Substitutions in a minibinder against a DUF3870 domain-containing protein

The binder covers one face and an exposed edge of a β-sheet, along with part of a neighbouring helix, in a DUF3870 domain-containing protein from Fusobacteriaceae. All structures and outcomes described here are computed predictions, and none comes from an experiment.

Target sequence: MGKSVLVTGYSKVPAKTSAADIYSVMGICMEIDVESGYILEADCTLVTELSKNYVIGLLKGENINDIAALEEKFRKGYQGSAKKALVTGMKICHDRYLKALQNRKALEEETI

Starting binder sequence: SDDSDEEEEKKVEIKLHMRFLAARRKRGLSDSDSDIIIEFDDDDGLITVEEFLKIAAEILASQ

Predicted structure:
Amino acid sequence: MGKSVLVTGYSKVPAKTSAADIYSVMGICMEIDVESGYILEADCTLVTELSKNYVIGLLKGENINDIAALEEKFRKGYQGSAKKALVTGMKICHDRYLKALQNRKALEEETI
Amino acid sequence: SDDSDEEEEKKVEIKLHMRFLAARRKRGLSDSDSDIIIEFDDDDGLITVEEFLKIAAEILASQ
């Protein structure tokens, strides 16, 4: 019985970004409350604590079901070279959340 | 399947999940790990934190 789901999305980062110096793949991870869609916690593979904490702050407390609003927050608020990869990773997290929601609903219906 | 690309992507995912879980333990939240399910792998699998850690150890050891 899980109340939240942990999902990760990733995208390949262009060479010569600071993220590429440490990771060949930009990753973003979210813990999402399954019932509500609120993002409870997040993490990502950005190199500096400042940029990582900034991205986490854009996500934490928002609702993953409002994916267009989240994309707009990134477009307006994050101007680093990894922006495109982060947006892609966020969209993958959304898709995986929807998969998890469907799987949980199917299991609940089977037990009833 | 093309195991090398898929293996690299899984390793990034594993590292992020492990870092996330370690941060929770530093905040004293590990008692609630049983409330978390992990969407991991393409295989419809929703797995527990315990199952994830077992799989992660196997994959990381295969380097």

The first helix of the 63-residue binder lies across the sheet, over target L6, T8, Y10, G27 to C29 and D43 to T45. A binder strand pairs with the sheet edge at target S4 and L6, and the following loop reaches the target helix between R96 and N103. Each round modifies the running best, initially this design, and is compared with it.

1. Provided E13->V is present, the binder's hold on the target is predicted to stay about the same. Valine in this helix position gives up the salt bridge to target R96 but packs against target Y10 as well as T8. Binder D42 takes over the pairing with R96, which may offset the loss. E13 is retained.

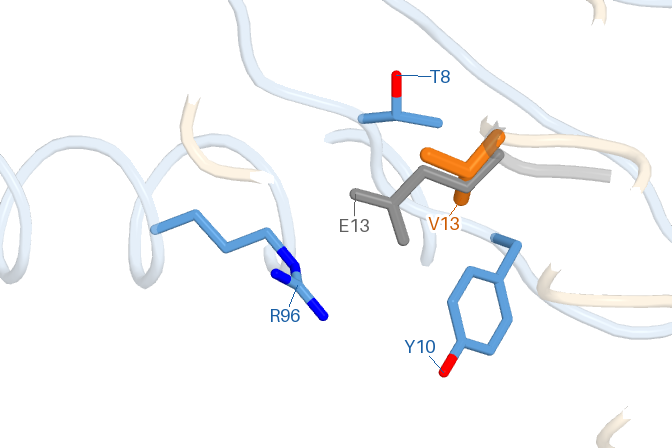
E13->V beside target T8, Y10 and R96, with the old side chain in gray, the new one in orange and target residues in blue. Here and below, any dashes link polar atoms that lie close in one sampled model; the text follows the consensus of the predictions, so the two can differ.

2. After V12->Y, I36->Y and D41->W, predicted binding is reduced. Y12 still meets target V25, Y36 adds target L6, and W41 only grazes target R96. Binder D35 and E39 lose backbone hydrogen bonds to target K3 and L6, suggesting that the added aromatic bulk disturbs strand pairing. None is kept.

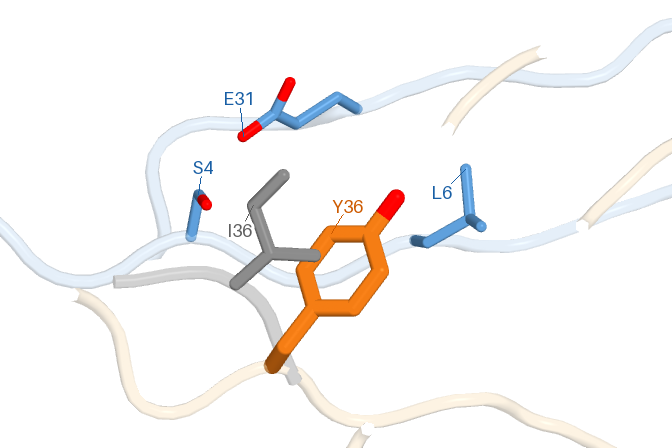
I36->Y beside target S4, L6 and E31.

3. The binder bearing E8->R, D35->S and I36->V is modelled to engage the target more tightly than the running best does. R8, on the helix, brushes target Y23 and V25, while S35 loses its hold on target K3 and V36 draws back from target E31. These contacts do not explain the gain. All three are carried forward.

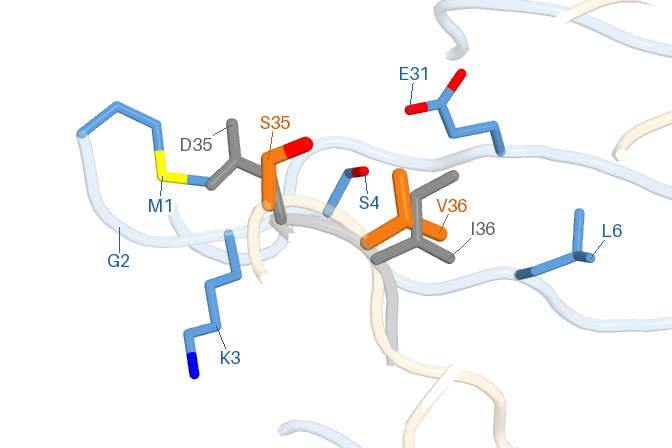
D35->S and I36->V beside target K3, S4, L6 and E31.

4. The H17->V variant is expected to bind more strongly. This helix residue loses its hydrogen bond to target T8 but still rests against target L6. A compact nonpolar side chain may suit the leucine better than histidine, which is costly to remove from water. V17 is kept.

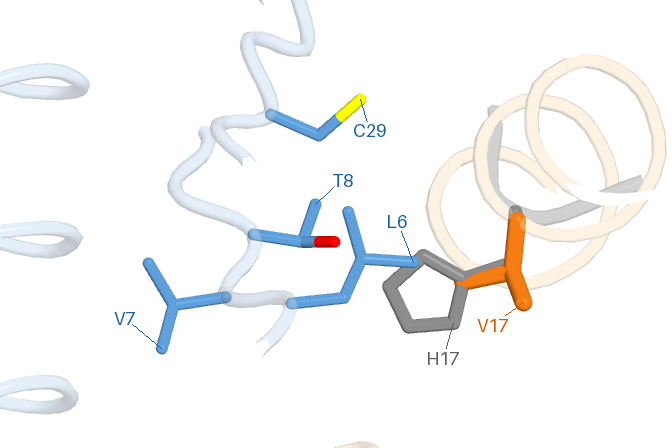
H17->V beside target L6, V7, T8 and C29.

5. Following D5->E, E13->Q, E39->L and D44->N, computed affinity increases relative to the running best. E5 keeps the salt bridge to target K12 and adds packing, while Q13 trades the salt bridge to target R96 for hydrogen bonds to both T8 and R96. L39 gives up salt bridges to target R96 and K99, but its backbone and that of binder F40 now bond to target T8, and binder D42 pairs with R96. N44 makes no lasting contact. The longer strand pairing plausibly helps, though no single substitution can be credited. All four are adopted.

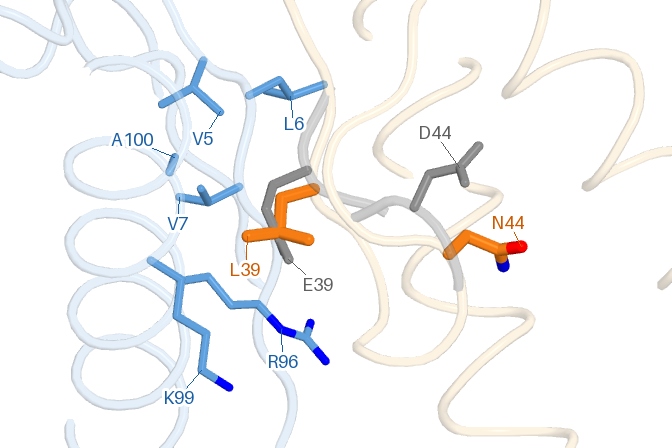
E39->L and D44->N with target L6, R96, K99 and A100.

6. Judged against the running best, the F20->A variant's predicted hold is neither firmer nor looser. Alanine keeps contact with target L6 but cannot reach target E31. Further along the binder helix, L21 now meets L6 and R24 forms a salt bridge with E31, perhaps compensating. F20 stays.

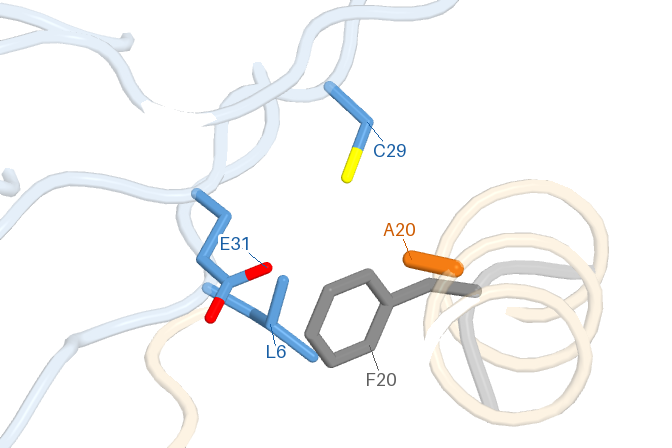
F20->A beside target L6, C29 and E31.

7. With L16->V present, the binder's hold is predicted to loosen. Valine touches the same central patch, target G27 to C29 and D43 to T45, so its partners alone do not explain the decline. Being shorter and β-branched, it may fill the site less well and favor the helix less. L16 stays.

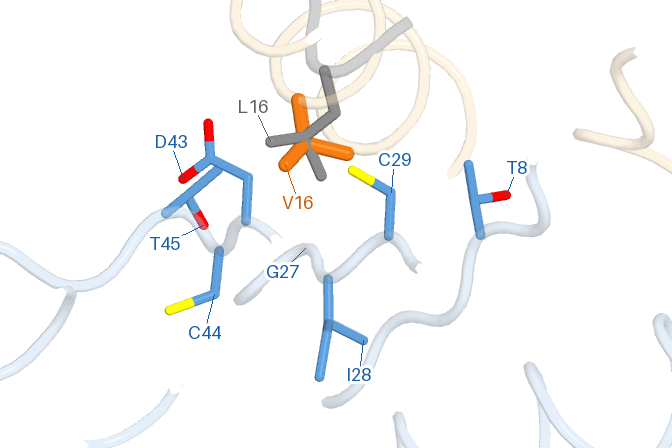
L16->V over target G27 to C29 and D43 to T45.

8. After E9->M, F40->H and D41->Q, modelled binding is greatly reduced. M9 keeps target Y10 but loses V25. In the loop, H40 loses the backbone bonds to target T8 and R96, and Q41 engages both instead, while binder Q13 loses its hydrogen bonds to them. A rearranged loop may have disrupted this polar network. The set is discarded.

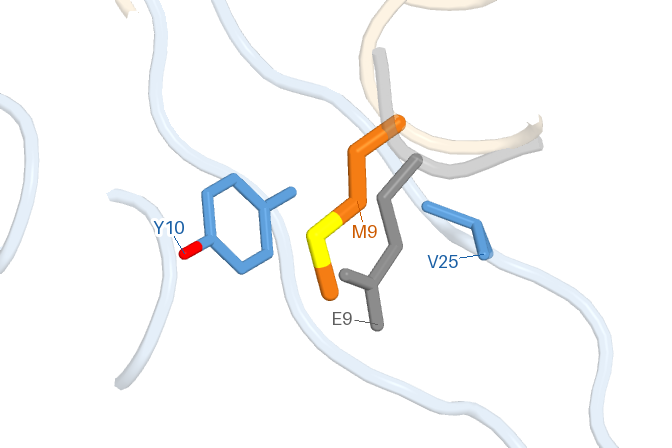
E9->M beside target Y10 and V25.

9. The binder bearing E5->Q, V12->A, L16->S and L46->I is predicted to engage the target far less tightly than the running best. Small, polar S16 leaves the central patch and bonds to target Y10. Neutral Q5 loses the salt bridge to target K12, and binder R19 loses its own to target D43. A12 and I46 keep their partners. The vacated patch is a likely contributor, and none of the substitutions is kept.

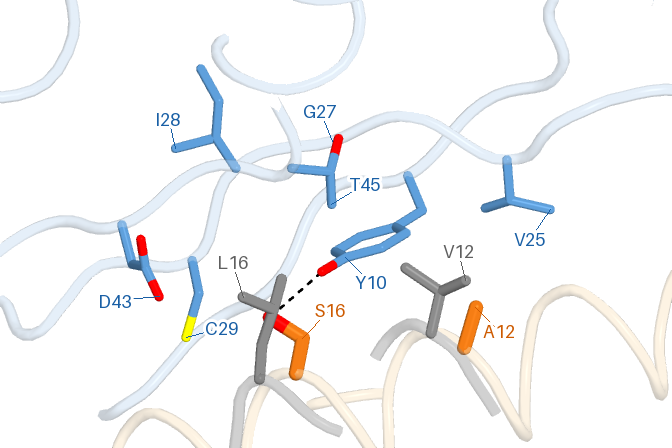
L16->S and V12->A with target Y10, V25, C29 and T45.

10. The D41->G variant is expected to bind much less strongly. Either residue merely skims target R96, yet with glycine, binder L39 and F40 lose their backbone bonds to target T8. Aspartate probably helps hold the loop in a shape that flexible glycine does not maintain. D41 stays.

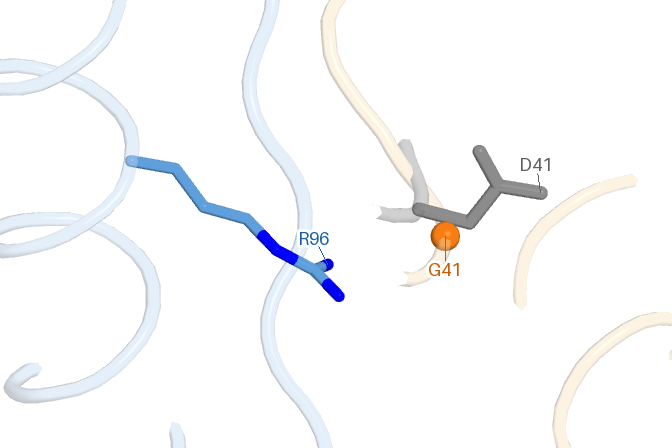
D41->G near target R96.

11. Following S34->E, predicted affinity increases over the running best. This loop residue lightly touches target G2 before the substitution, and M1 and G2 after it. Attraction to the positively charged start of the target chain is conceivable, but the contacts offer no clear cause. E34 is carried forward.

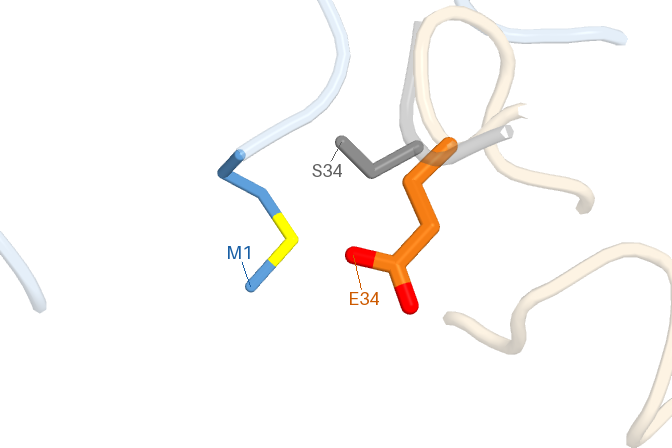
S34->E near target M1.

12. Judged against the running best, the variant with R8->K, R19->K, S35->T and L46->M has a far looser computed hold. K19 loses arginine's salt bridge to target D43 and hydrogen bond to the C44 backbone, yet remains near the like charge of target K52. T35 and binder I37 lose backbone pairing with the sheet edge. K8 makes no lasting contact, and M46 packs as leucine does. These conservative substitutions thus appear to weaken separate anchors, and all are dropped.

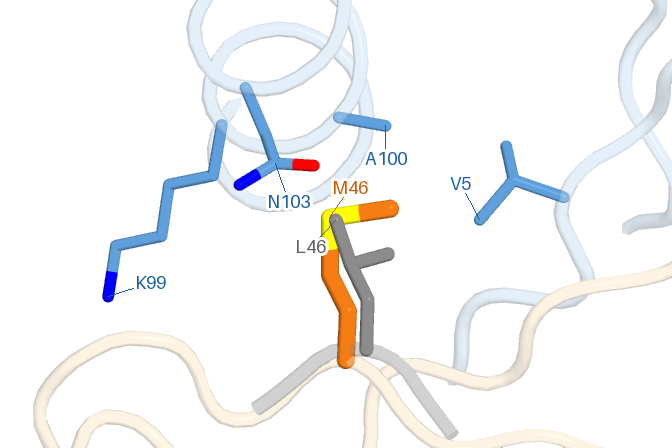
L46->M beside target V5, K99, A100 and N103.

13. Provided Q13->K is present, the hold is predicted to loosen sharply. Glutamine hydrogen-bonds to target T8 and R96 and packs against Y10, whereas lysine only grazes T8. Binder L39 also loses its backbone bond to T8. Because glutamate and valine perform alike here in round 1, repulsion from R96 seems a likelier cause than lost hydrogen bonds alone. Q13 stays.

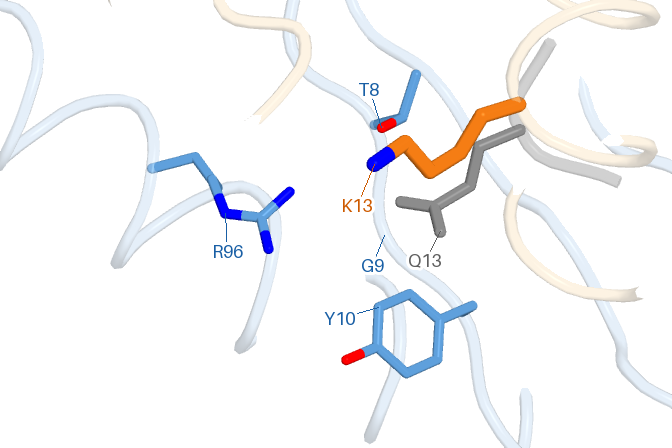
Q13->K beside target T8, G9, Y10 and R96.

14. After V12->I, L16->S, I37->W and F40->E, computed binding is greatly reduced. S16 again leaves the central patch, and E40 loses the backbone bonds to target T8 and R96. I12 still meets target V25, and W37 keeps its strand pairing while reaching target R104. Positions 16 and 40 are the likelier causes, though neither is isolated. None is kept.

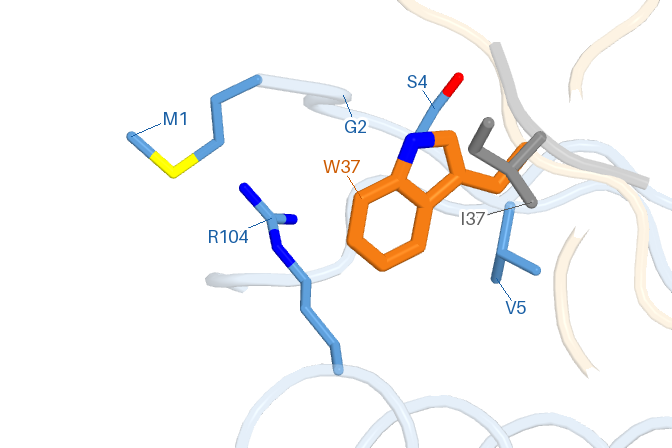
I37->W beside target M1, S4, V5 and R104.

15. The binder bearing I38->V is modelled to engage the target less tightly than the running best. This strand residue gains firmer contact with target L6, while binder V36 loses target V5. The contacts give no clear explanation, though the missing methyl group may matter to the binder's own core. I38 stays.

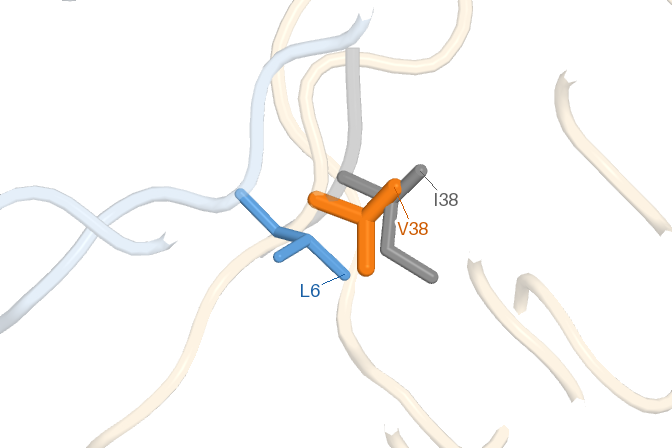
I38->V beside target L6.

16. The variant with V12->I, L16->I, F20->Y and I37->K is expected to bind about as strongly. I12 extends to target G27 and T45, I16 covers most of the central patch, and Y20 adds a hydrogen bond to target E31. K37 loses target M1 but preserves the backbone pairing. Similar nonpolar bulk at position 16 appears acceptable in this combination. The running best is unchanged.

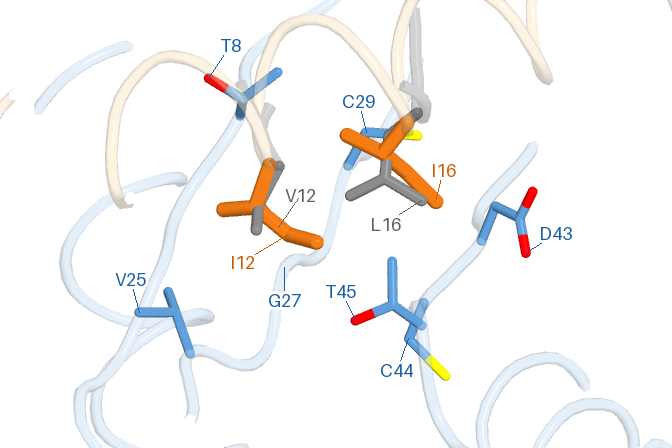
L16->I and V12->I with target V25, G27, C29 and T45.

17. Following F20->I, D33->P and I38->V, predicted affinity decreases relative to the running best. I20 exchanges target E31 for C29 and E41 to D43, and the P33 backbone bonds to target K3, but binder V17 and V36 lose their packing. V38, unfavorable alone in round 15, may account for the decline. The set is discarded.

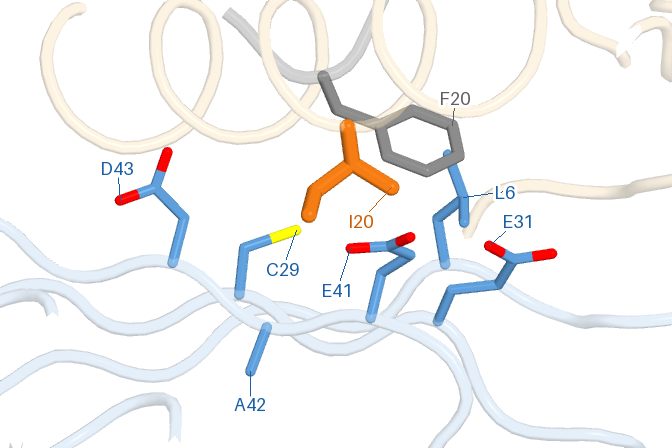
F20->I beside target L6, C29, E31 and E41 to D43.

18. Judged against the running best, the I37->T variant's modelled hold is neither firmer nor looser. Threonine loses contact with target M1 but keeps the backbone bonds to target S4 and L6, suggesting that this strand position works mainly through its backbone. I37 stays.

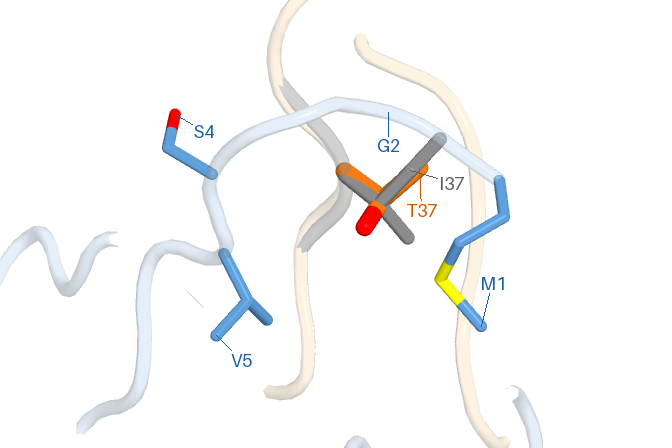
I37->T beside target M1, G2, S4 and V5.

19. With R8->P, Q13->N, L16->N and D42->I present, the hold is predicted to loosen greatly. The variant cannot be placed reliably on the target, so its contacts are unknown. Proline may break the helix, N13 may fall short of target T8 and R96, N16 puts a polar group at the central patch, and I42 cannot form a salt bridge with R96. None is kept.

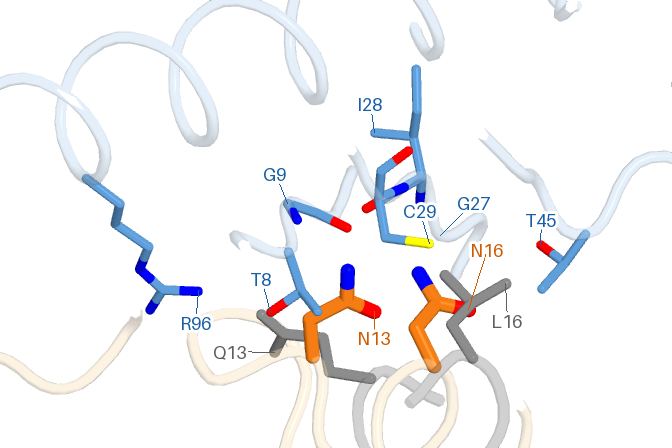
L16->N and Q13->N laid onto the earlier design's pose, with target T8, G27, C29, T45 and R96.

The best design overall is that of round 11, which carries D5->E, E8->R, E13->Q, H17->V, S34->E, D35->S, I36->V, E39->L and D44->N. It is predicted to bind far better than the starting design, with a confidently modelled interface.

Final binder sequence: SDDSEEEREKKVQIKLVMRFLAARRKRGLSDSDESVIILFDDDNGLITVEEFLKIAAEILASQ

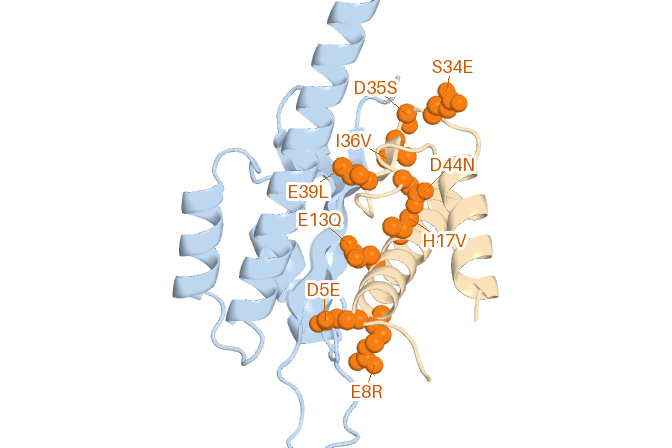
The final complex, with the target in pale blue, the binder in pale orange and side chains that differ from the start as orange spheres.

On the binder helix, the predictions favor a leucine-sized nonpolar side chain at position 16, over target G27 to C29 and D43 to T45, and valine over histidine at 17, against target L6. Glutamine suits position 13, between target T8 and R96. The favored design also pairs binder E5 with target K12 and binder R19 with target D43, although neither is tested alone. Position 20 is more permissive and accepts alanine.

Along the sheet edge, the predictions favor backbone hydrogen bonding from binder S35 to F40, apparently supported by I38 and D41 even though both scarcely touch the target. Position 37 tolerates threonine, and glutamate is preferred to serine at 34. Binder D42 and L46 complete the interface, with an acid at target R96 and nonpolar packing at A100 and N103. The predictions disfavor small or polar residues at 16, lysine at 13, valine at 38, glycine at 41, and combinations that break the strand pairing or the bonds around target T8.